# A minibinder against an SCP domain-containing protein

The target is an SCP domain-containing protein from Hyphomicrobiales, possibly a single domain of it.

Target sequence: MSERPGKIASLSAALLALAACGDADRVVSRGAQEPSFYRSLAARGARVDAQAARDMISLYRRNNGLADLSIDETLQQAAQAQADAMAAANSLDHDVRGSLDMRLTAKGLRSVSAMENVSAGYHTLAEAFSGWRQSTPHNKNLLAPRATRMGIATAFAPGTKYKVYWALILMD

Starting binder, 83 residues: SKEEVLKKVKKLLRELEKIAKSKKPDKKKVEEKLQQIQAQALMYPSEEIIKELKKYAERLKSLTLVFMYLKYIVKQVKEFKNQ

This is the structural model for those sequences.
């Protein structure tokens, strides 16, 4: 089933494409759907595709000789709580709800190597991943040698400067 | 035509590789090229297009986002081909 193109994005792209090629009209009417990692999370109720993130980060880790990650339900809950707290506080802060160690211990998790990336302002998973790779401390966490589990979440706060707040937690 | 779409997909894939392997890849241009490839590939789905997409996905496997997007397009082309 073809999906109809989005009103705003399709109109802008279609005008430029129509000037170049007649076949563009047929492509626009069929509504090609972009993958989840390029979809905007700057929308009410938007949730990052955690499976896409796991696949993306695991592929990157394999390209660097490291183990795949699995999604951990408790780490998902911890990541969501962190993203929500940062969005509610309008603050990019690892410790908005206490230290990572405290937050994981409160959920019954024990770890000798837990890492967290927090960010704000990326609207898509692709942007967040690219930004983390280009940041030395965030990239180090993506490539944490002992990590086997992850959780990732976003929170949308439309009245804030950054709008989308991110938390990624990796642990052994 | 089928042949014209295949020729354009091949050209766009060559352009994608050049942009993505450049010294400082422009992420927006990479994304735009992937969107163009997707649109063309879905206009006239075929096994030949699937083969080309898979060839470039393998060549670009170290570029995580590009690889994942090309694999996503392969899945879509297969789905559209079977409709």

All structures here are computed, and whether a replacement strengthens, weakens or preserves binding is also calculated rather than measured.

## The binding site

On the target, a loop from Ala32 to Pro35 carries the acidic Glu34 and offers backbone groups for hydrogen bonds. Beside it, helices form a largely hydrophobic patch that includes Phe37, Tyr38, Met56, Leu59 and Phe129, with Asp55 and Asn63 nearby.

The starting binder covers the patch with Thr64, Leu65, Phe67, Met68 and Tyr69 of helix 4, while its Tyr72 lies along the loop. Helix 2 adds contacts through binder Lys27, Glu31, Gln38 and Leu42. Each variant is made from the baseline, the best design so far, and compared with it. Replacements are always in the binder.

## Helix 4 and the edges of the interface

The first variant changes methionine 43 to tyrosine and methionine 68 to arginine. Met43, in helix 2, only grazes target Val27, whereas Met68 rests on target Phe37, Asp55 and Met56. The variant shows greatly reduced predicted binding. No reliable bound arrangement emerges. A charge on the hydrophobic patch is a plausible cause, but the two replacements are not separated.

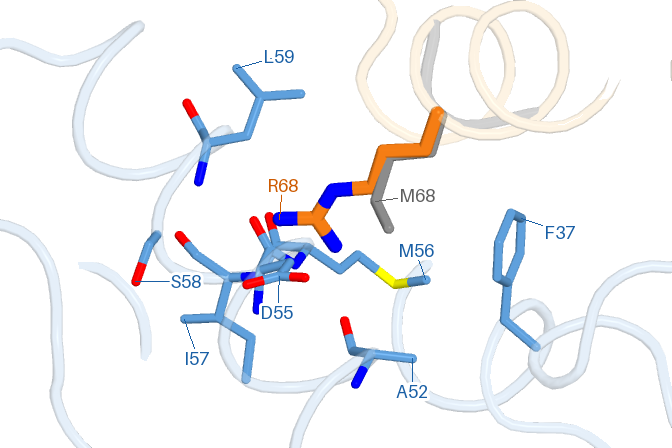
Methionine 68 to arginine, overlaid on the earlier pose near target Phe37, Asp55 and Met56, with the old side chain gray, the new one orange and target residues blue. Throughout, dashed lines are the polar contacts of just the one model drawn; the description keeps to bonds found in a majority of the models.

The binder is next altered by changing serine 62 to lysine, at a loop position that brushes target Asn63. Its modelled grip stays about as it was. Lysine makes the same glancing contact, which suggests that this side chain contributes little. The starting design remains the baseline.

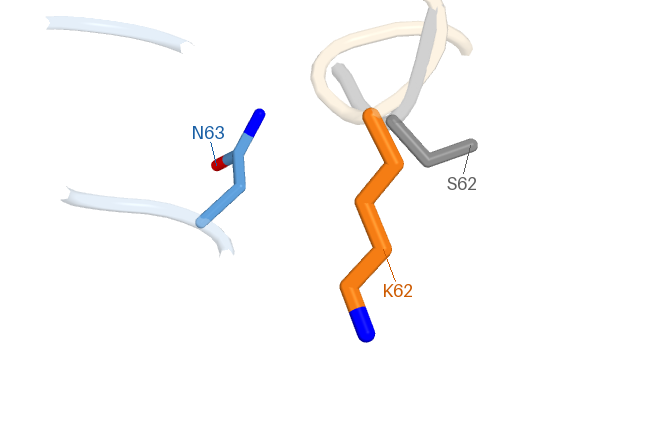
Serine 62 to lysine, beside target Asn63.

Toward the end of helix 4, glutamine 76 to phenylalanine is paired with phenylalanine 80 to aspartate. Gln76 hardly reaches target Gln33, and Phe80 lies against target Arg30. The computed verdict is much weaker binding. Phe76 now leans on target Gln33, while Asp80 finds no lasting partner. Either replacement could be responsible, and the contacts do not explain so large a drop.

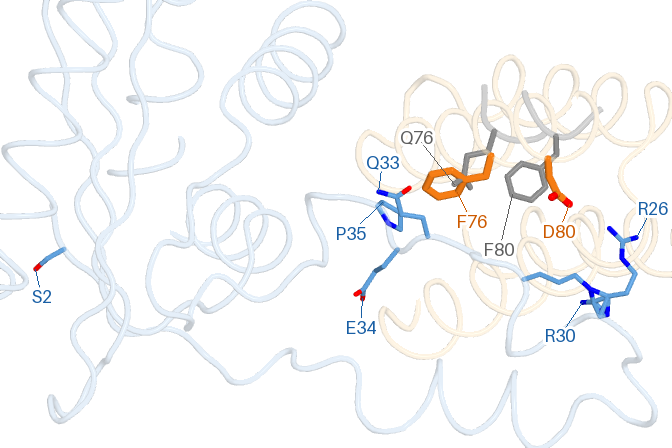
Glutamine 76 to phenylalanine and phenylalanine 80 to aspartate, near target Arg30 and Gln33.

Methionine 43 to asparagine puts a shorter, polar side chain where the binder grazes target Val27. This is expected to leave binding about as is. Asn43 has no stable contact, and binder Phe80 also parts from target Arg30, so both contacts appear dispensable. The replacement is not kept.

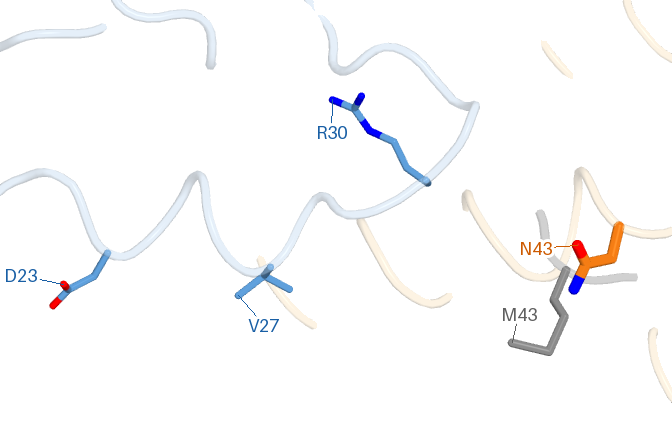
Methionine 43 to asparagine, near target Asp23, Val27 and Arg30.

Tyrosine 72 to leucine alters a helix 4 residue that hydrogen-bonds to the backbone of target Gln33 and Glu34 and lies against target Glu34 and Pro35. The variant shows sharply reduced binding in the prediction. Leucine retains only the contact with Pro35, although binder Gln35 gains a hydrogen bond to target Glu34. Having neither a flat ring nor a polar group, leucine probably cannot hold the loop as tyrosine does.

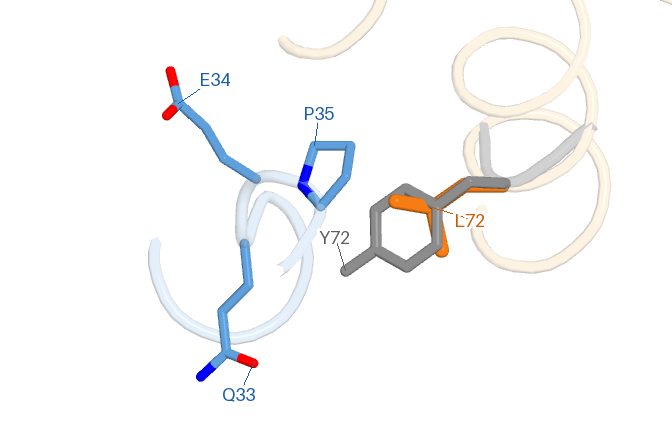
Tyrosine 72 to leucine beside target Gln33, Glu34 and Pro35, with the old binder overlaid on the new pose.

Methionine 43 to lysine and serine 62 to lysine together alter the binder's light contacts with target Val27 and Asn63. Its predicted grip is essentially unchanged. Lys43 forms a salt bridge with target Asp25, and Lys62 settles against target Asn63. Such peripheral contacts may earn little because water competes for them. Neither replacement is carried forward.

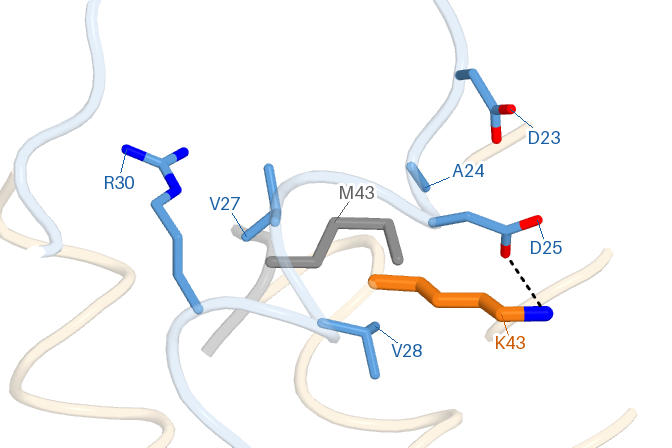
Methionine 43 to lysine, near target Asp23, Asp25 and Val27.

## The hydrophobic patch and neighbouring loops

Threonine 64 to valine is combined with methionine 68 to arginine. Thr64 sits on target Met56, Leu59 and Phe129, one helical turn from where Met68 meets target Phe37, Asp55 and Met56. The verdict is a large predicted loss of binding. The variant cannot be placed reliably on the target. Arg68 is the likelier cause, since the earlier variant containing it behaves the same way.

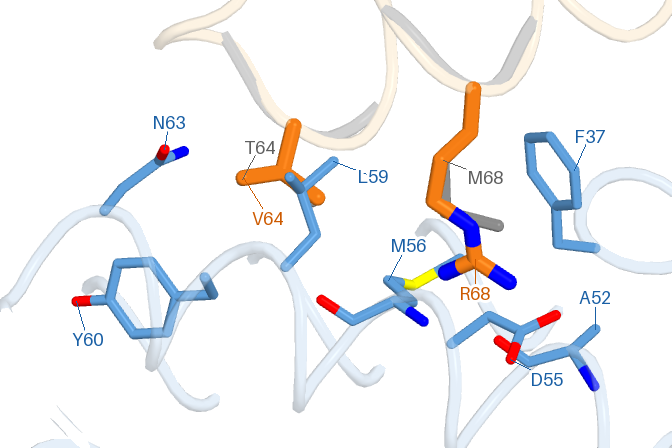
Threonine 64 to valine and methionine 68 to arginine, overlaid on the earlier pose near target Phe37, Asp55, Met56 and Leu59.

Methionine 68 to glutamate, made alone, changes that same contact with target Phe37, Asp55 and Met56. It is expected to weaken binding severely. Again there is no trustworthy bound structure. Glutamate presumably gives up nonpolar packing and brings a negative charge close to target Asp55, a cost that this baseline seems unable to absorb.

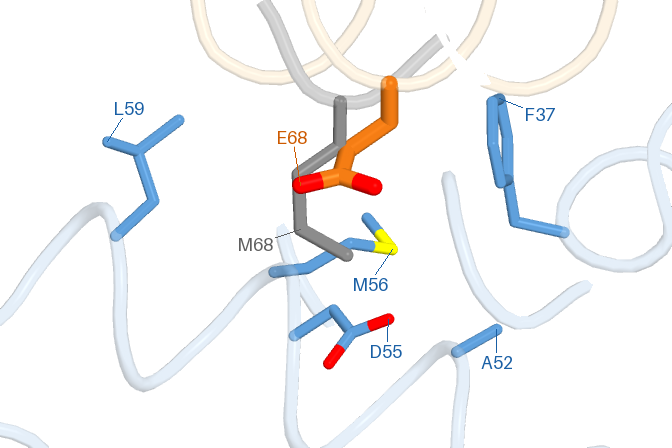
Methionine 68 to glutamate, near target Phe37, Asp55 and Met56.

Lysine 61 to threonine falls in the binder loop, where the backbone of Lys61 hydrogen-bonds to target Asn63. The variant shows roughly unchanged computed binding. Thr61 makes the same bond, probably because a main-chain contact depends little on the side chain. The baseline stays the same.

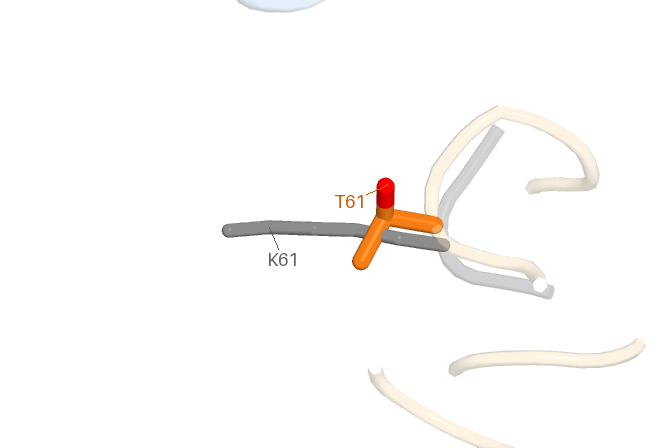
Lysine 61 to threonine, with no target residue close enough to be drawn.

The binder is then altered by changing tyrosine 72 to arginine, replacing the ring that lies along target Gln33, Glu34 and Pro35. Its modelled grip is greatly loosened. No dependable placement remains from which to read contacts. Arginine can donate hydrogen bonds, but its long, flexible chain may be a poor substitute for a rigid ring.

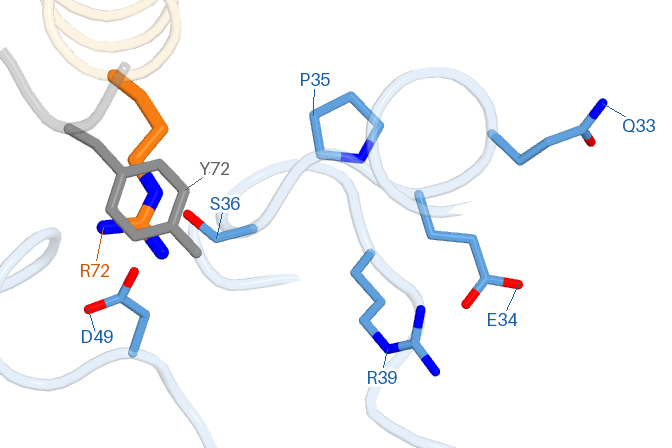
Tyrosine 72 to arginine, near target Gln33, Glu34, Pro35 and Arg39.

## Helix 2 alongside helix 4

Glutamate 31 to valine comes with threonine 64 to valine. Binder Glu31, in helix 2, touches target Tyr38 and lies near the like charge of target Glu34, while Thr64 contacts target Met56, Leu59 and Phe129. The computed verdict is improved binding, and this variant becomes the baseline.

Val31 keeps the contact with target Tyr38 without the negative charge. Val64 keeps threonine's partners and adds target Tyr60. Valine resembles threonine with a methyl in place of the hydroxyl, which should suit a nonpolar surface. Relief of repulsion, better packing or both could account for the gain.

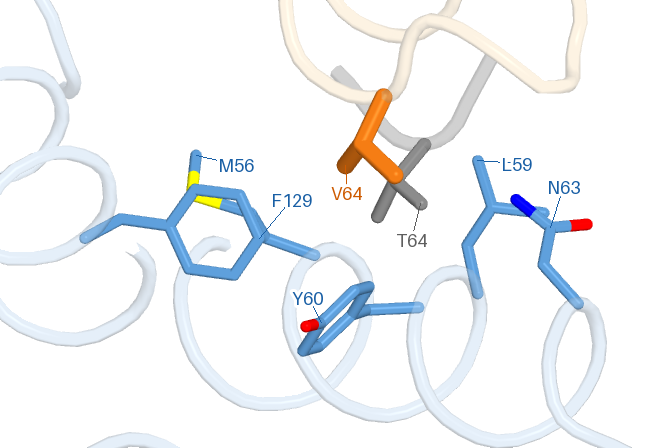
Threonine 64 to valine, among target Met56, Leu59, Tyr60 and Phe129.

Valine 31 to arginine changes the new baseline's contact with target Tyr38. It is expected to improve binding, and the baseline now carries Arg31 and Val64. Arginine still lies against Tyr38 and forms a salt bridge with target Glu34. Binder Gln35 gains packing against that glutamate, binder Tyr69 hydrogen-bonds to it, and binder Leu65 reaches target Phe37. The likely reason is that arginine supplies an opposite charge while its long stem preserves the packing.

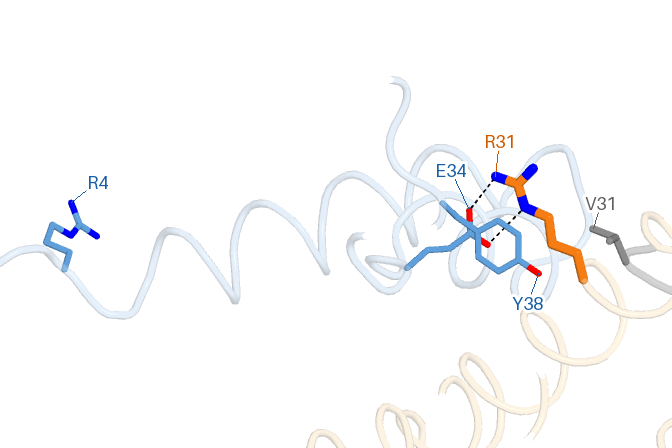
Valine 31 to arginine, near target Arg4, Glu34 and Tyr38.

Alanine 39 to serine is paired with tyrosine 72 to arginine. Ala39, in helix 2, touches target Ser29, and Tyr72 holds the target loop from Gln33 to Pro35. The variant shows far weaker predicted binding. Ser39 has no persistent contact, and binder Lys61 leaves target Leu59. Arg72 still bonds to the backbone of target Gln33 and touches Glu34 and Pro35, but lacks the backbone bond to Glu34. Its earlier result alone makes arginine the main suspect, though serine may contribute.

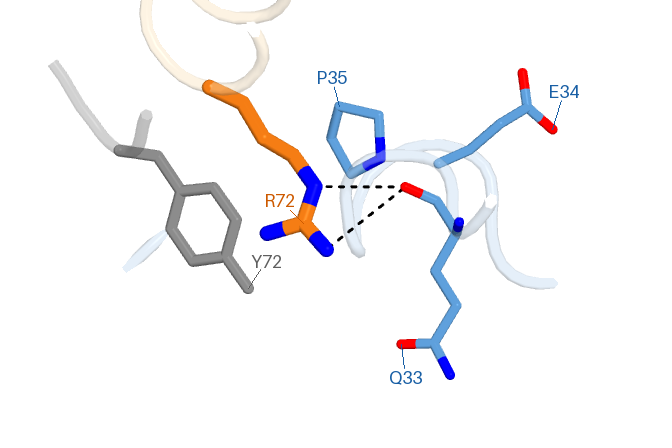
Tyrosine 72 to arginine, beside target Gln33, Glu34 and Pro35.

Leucine 42 to valine and serine 62 to lysine alter the binder's helix 2 and loop. In this baseline Leu42 has no stable partner, and Ser62 skims target Asn63. The predicted grip is about the same, and neither replacement is kept. Val42 just reaches target Gly31, and Lys62 skims Asn63 as serine does. Binder Lys61 loses its packing against target Leu59, and binder Tyr72 its bond to the backbone of target Glu34, so neither contact seems essential.

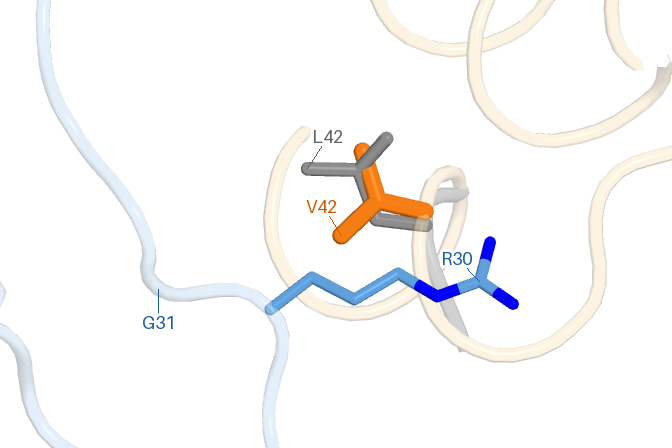
Leucine 42 to valine near target Arg30 and Gly31, with the old binder overlaid on the new pose.

Glutamine 35 to tyrosine is combined with methionine 68 to lysine. Gln35, in helix 2, touches and hydrogen-bonds to target Glu34, and Met68 still covers target Phe37, Asp55 and Met56. The modelled verdict is greatly reduced binding. The bound arrangement is too uncertain to interpret. The result echoes the other variants with a positive charge at binder position 68, but the bulky tyrosine could also be at fault.

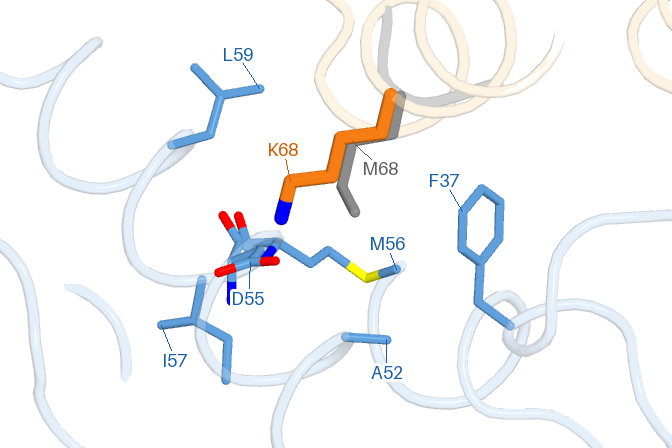
Methionine 68 to lysine, overlaid on the earlier pose near target Phe37, Asp55 and Met56.

Arginine 31 to asparagine replaces the residue that pairs with target Glu34 and rests on target Tyr38. It is expected to weaken binding. Asn31 touches and hydrogen-bonds to Tyr38, but the salt bridge is gone. Binder Gln35 lets go of target Glu34, and binder Leu65 of target Phe37. New contacts from binder Gln76 and Phe80 to target Gly31 apparently do not compensate. This supports a role for arginine's charge and reach, and Arg31 stays.

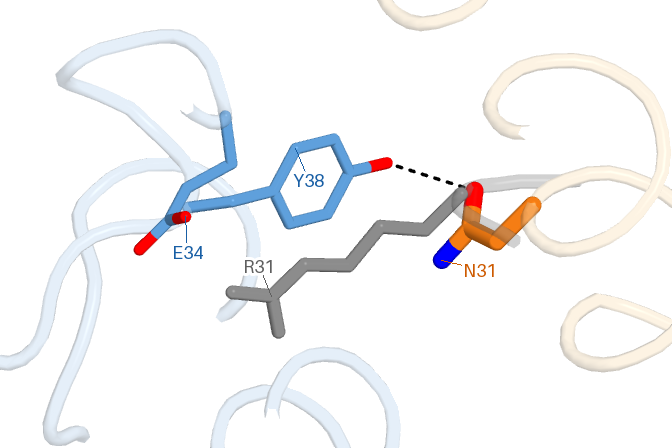
Arginine 31 to asparagine, beside target Glu34 and Tyr38.

## Binder positions 68 and 72

Methionine 68 to glutamate is made together with tyrosine 72 to histidine. Met68 contacts target Phe37, Asp55 and Met56, and Tyr72 contacts target Gln33, Glu34 and Pro35. The variant shows about the same predicted binding and is not adopted.

Glu68 touches Phe37 and sits near the like charge of Asp55. His72 bonds to the backbone of Gln33 and lies against Glu34 and Pro35. These contacts do not explain why glutamate is tolerated here when it is so costly in the starting design. Binder Arg31 and Val64 may steady the interface enough to carry it, although His72 could also play a part.

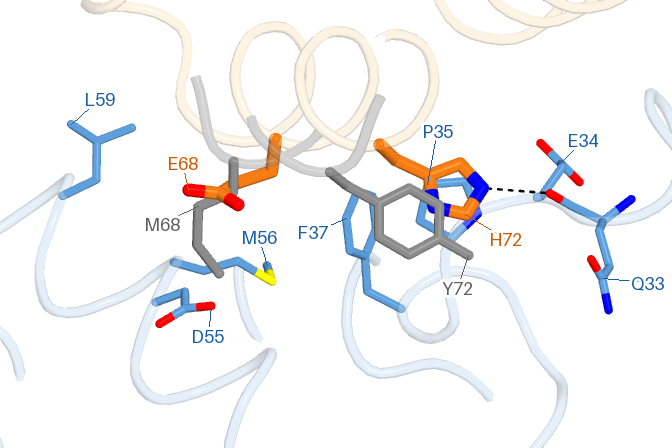
Methionine 68 to glutamate and tyrosine 72 to histidine, near target Gln33, Glu34, Pro35, Phe37 and Asp55.

The binder is altered by tyrosine 72 to histidine alone, exchanging the ring that bonds to the backbone of target Gln33 and Glu34. Its computed grip is much as before, and the baseline keeps tyrosine. Histidine retains the bond to Gln33 and the packing against target Glu34 and Pro35, while binder Phe80 regains target Arg30. Arginine makes similar loop contacts in a much poorer variant, so the flat, polar ring itself may be what matters.

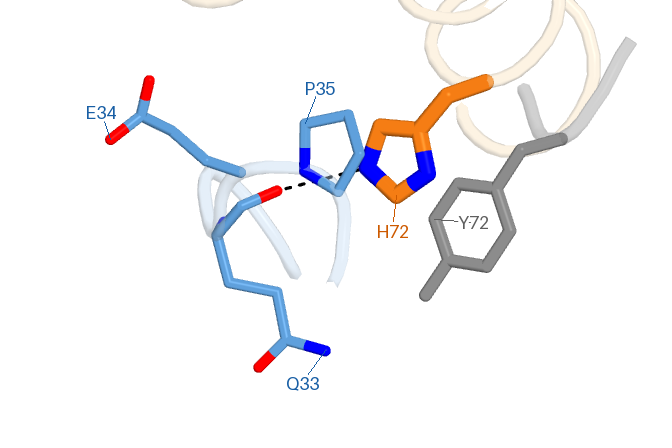
Tyrosine 72 to histidine, beside target Gln33, Glu34 and Pro35.

## The whole interface

The best design carries two net replacements, glutamate 31 to arginine and threonine 64 to valine. It is predicted to bind far better than the start, and its interface is modelled with confidence.

Final sequence: SKEEVLKKVKKLLRELEKIAKSKKPDKKKVREKLQQIQAQALMYPSEEIIKELKKYAERLKSLVLVFMYLKYIVKQVKEFKNQ

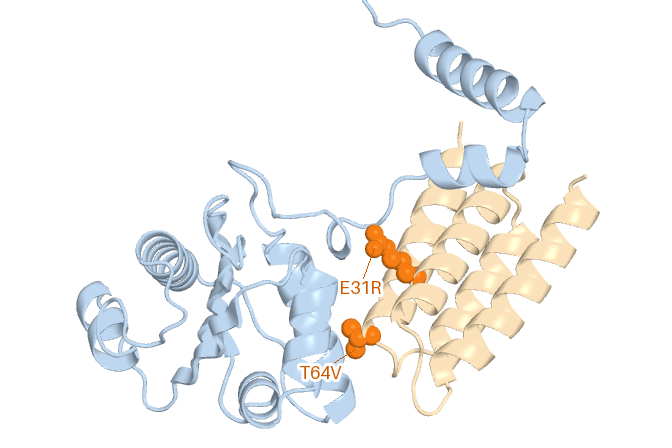
The final complex, with the target pale blue, the binder pale orange and the changed side chains, Arg31 and Val64, as orange spheres.

## What the target wants from a binder

The predictions favor a largely nonpolar face on helix 4, made of binder Val64, Leu65, Phe67, Met68 and Tyr69, over the target patch around Phe37, Met56, Leu59 and Phe129. Valine fits position 64, though its benefit is never isolated. Methionine is the safest choice at 68. Every variant with arginine or lysine there fares much worse, always alongside a second replacement, and glutamate is tolerated only in the improved design with His72.

Near target Glu34, the predictions favor a long, positive side chain at binder position 31 that can also rest on target Tyr38, with support from binder Gln35 and Tyr69. Arginine does better there than valine or asparagine, and an acidic residue is probably best avoided. Binder position 72 calls for a ring that can hydrogen-bond to the target loop's backbone, so tyrosine or histidine is preferred to leucine or arginine.

Binder positions 42, 43, 61 and 62 accept the replacements tried with little predicted effect, even when a salt bridge is added. The periphery still needs care, since Phe76 together with Asp80 in the binder is predicted to weaken binding greatly.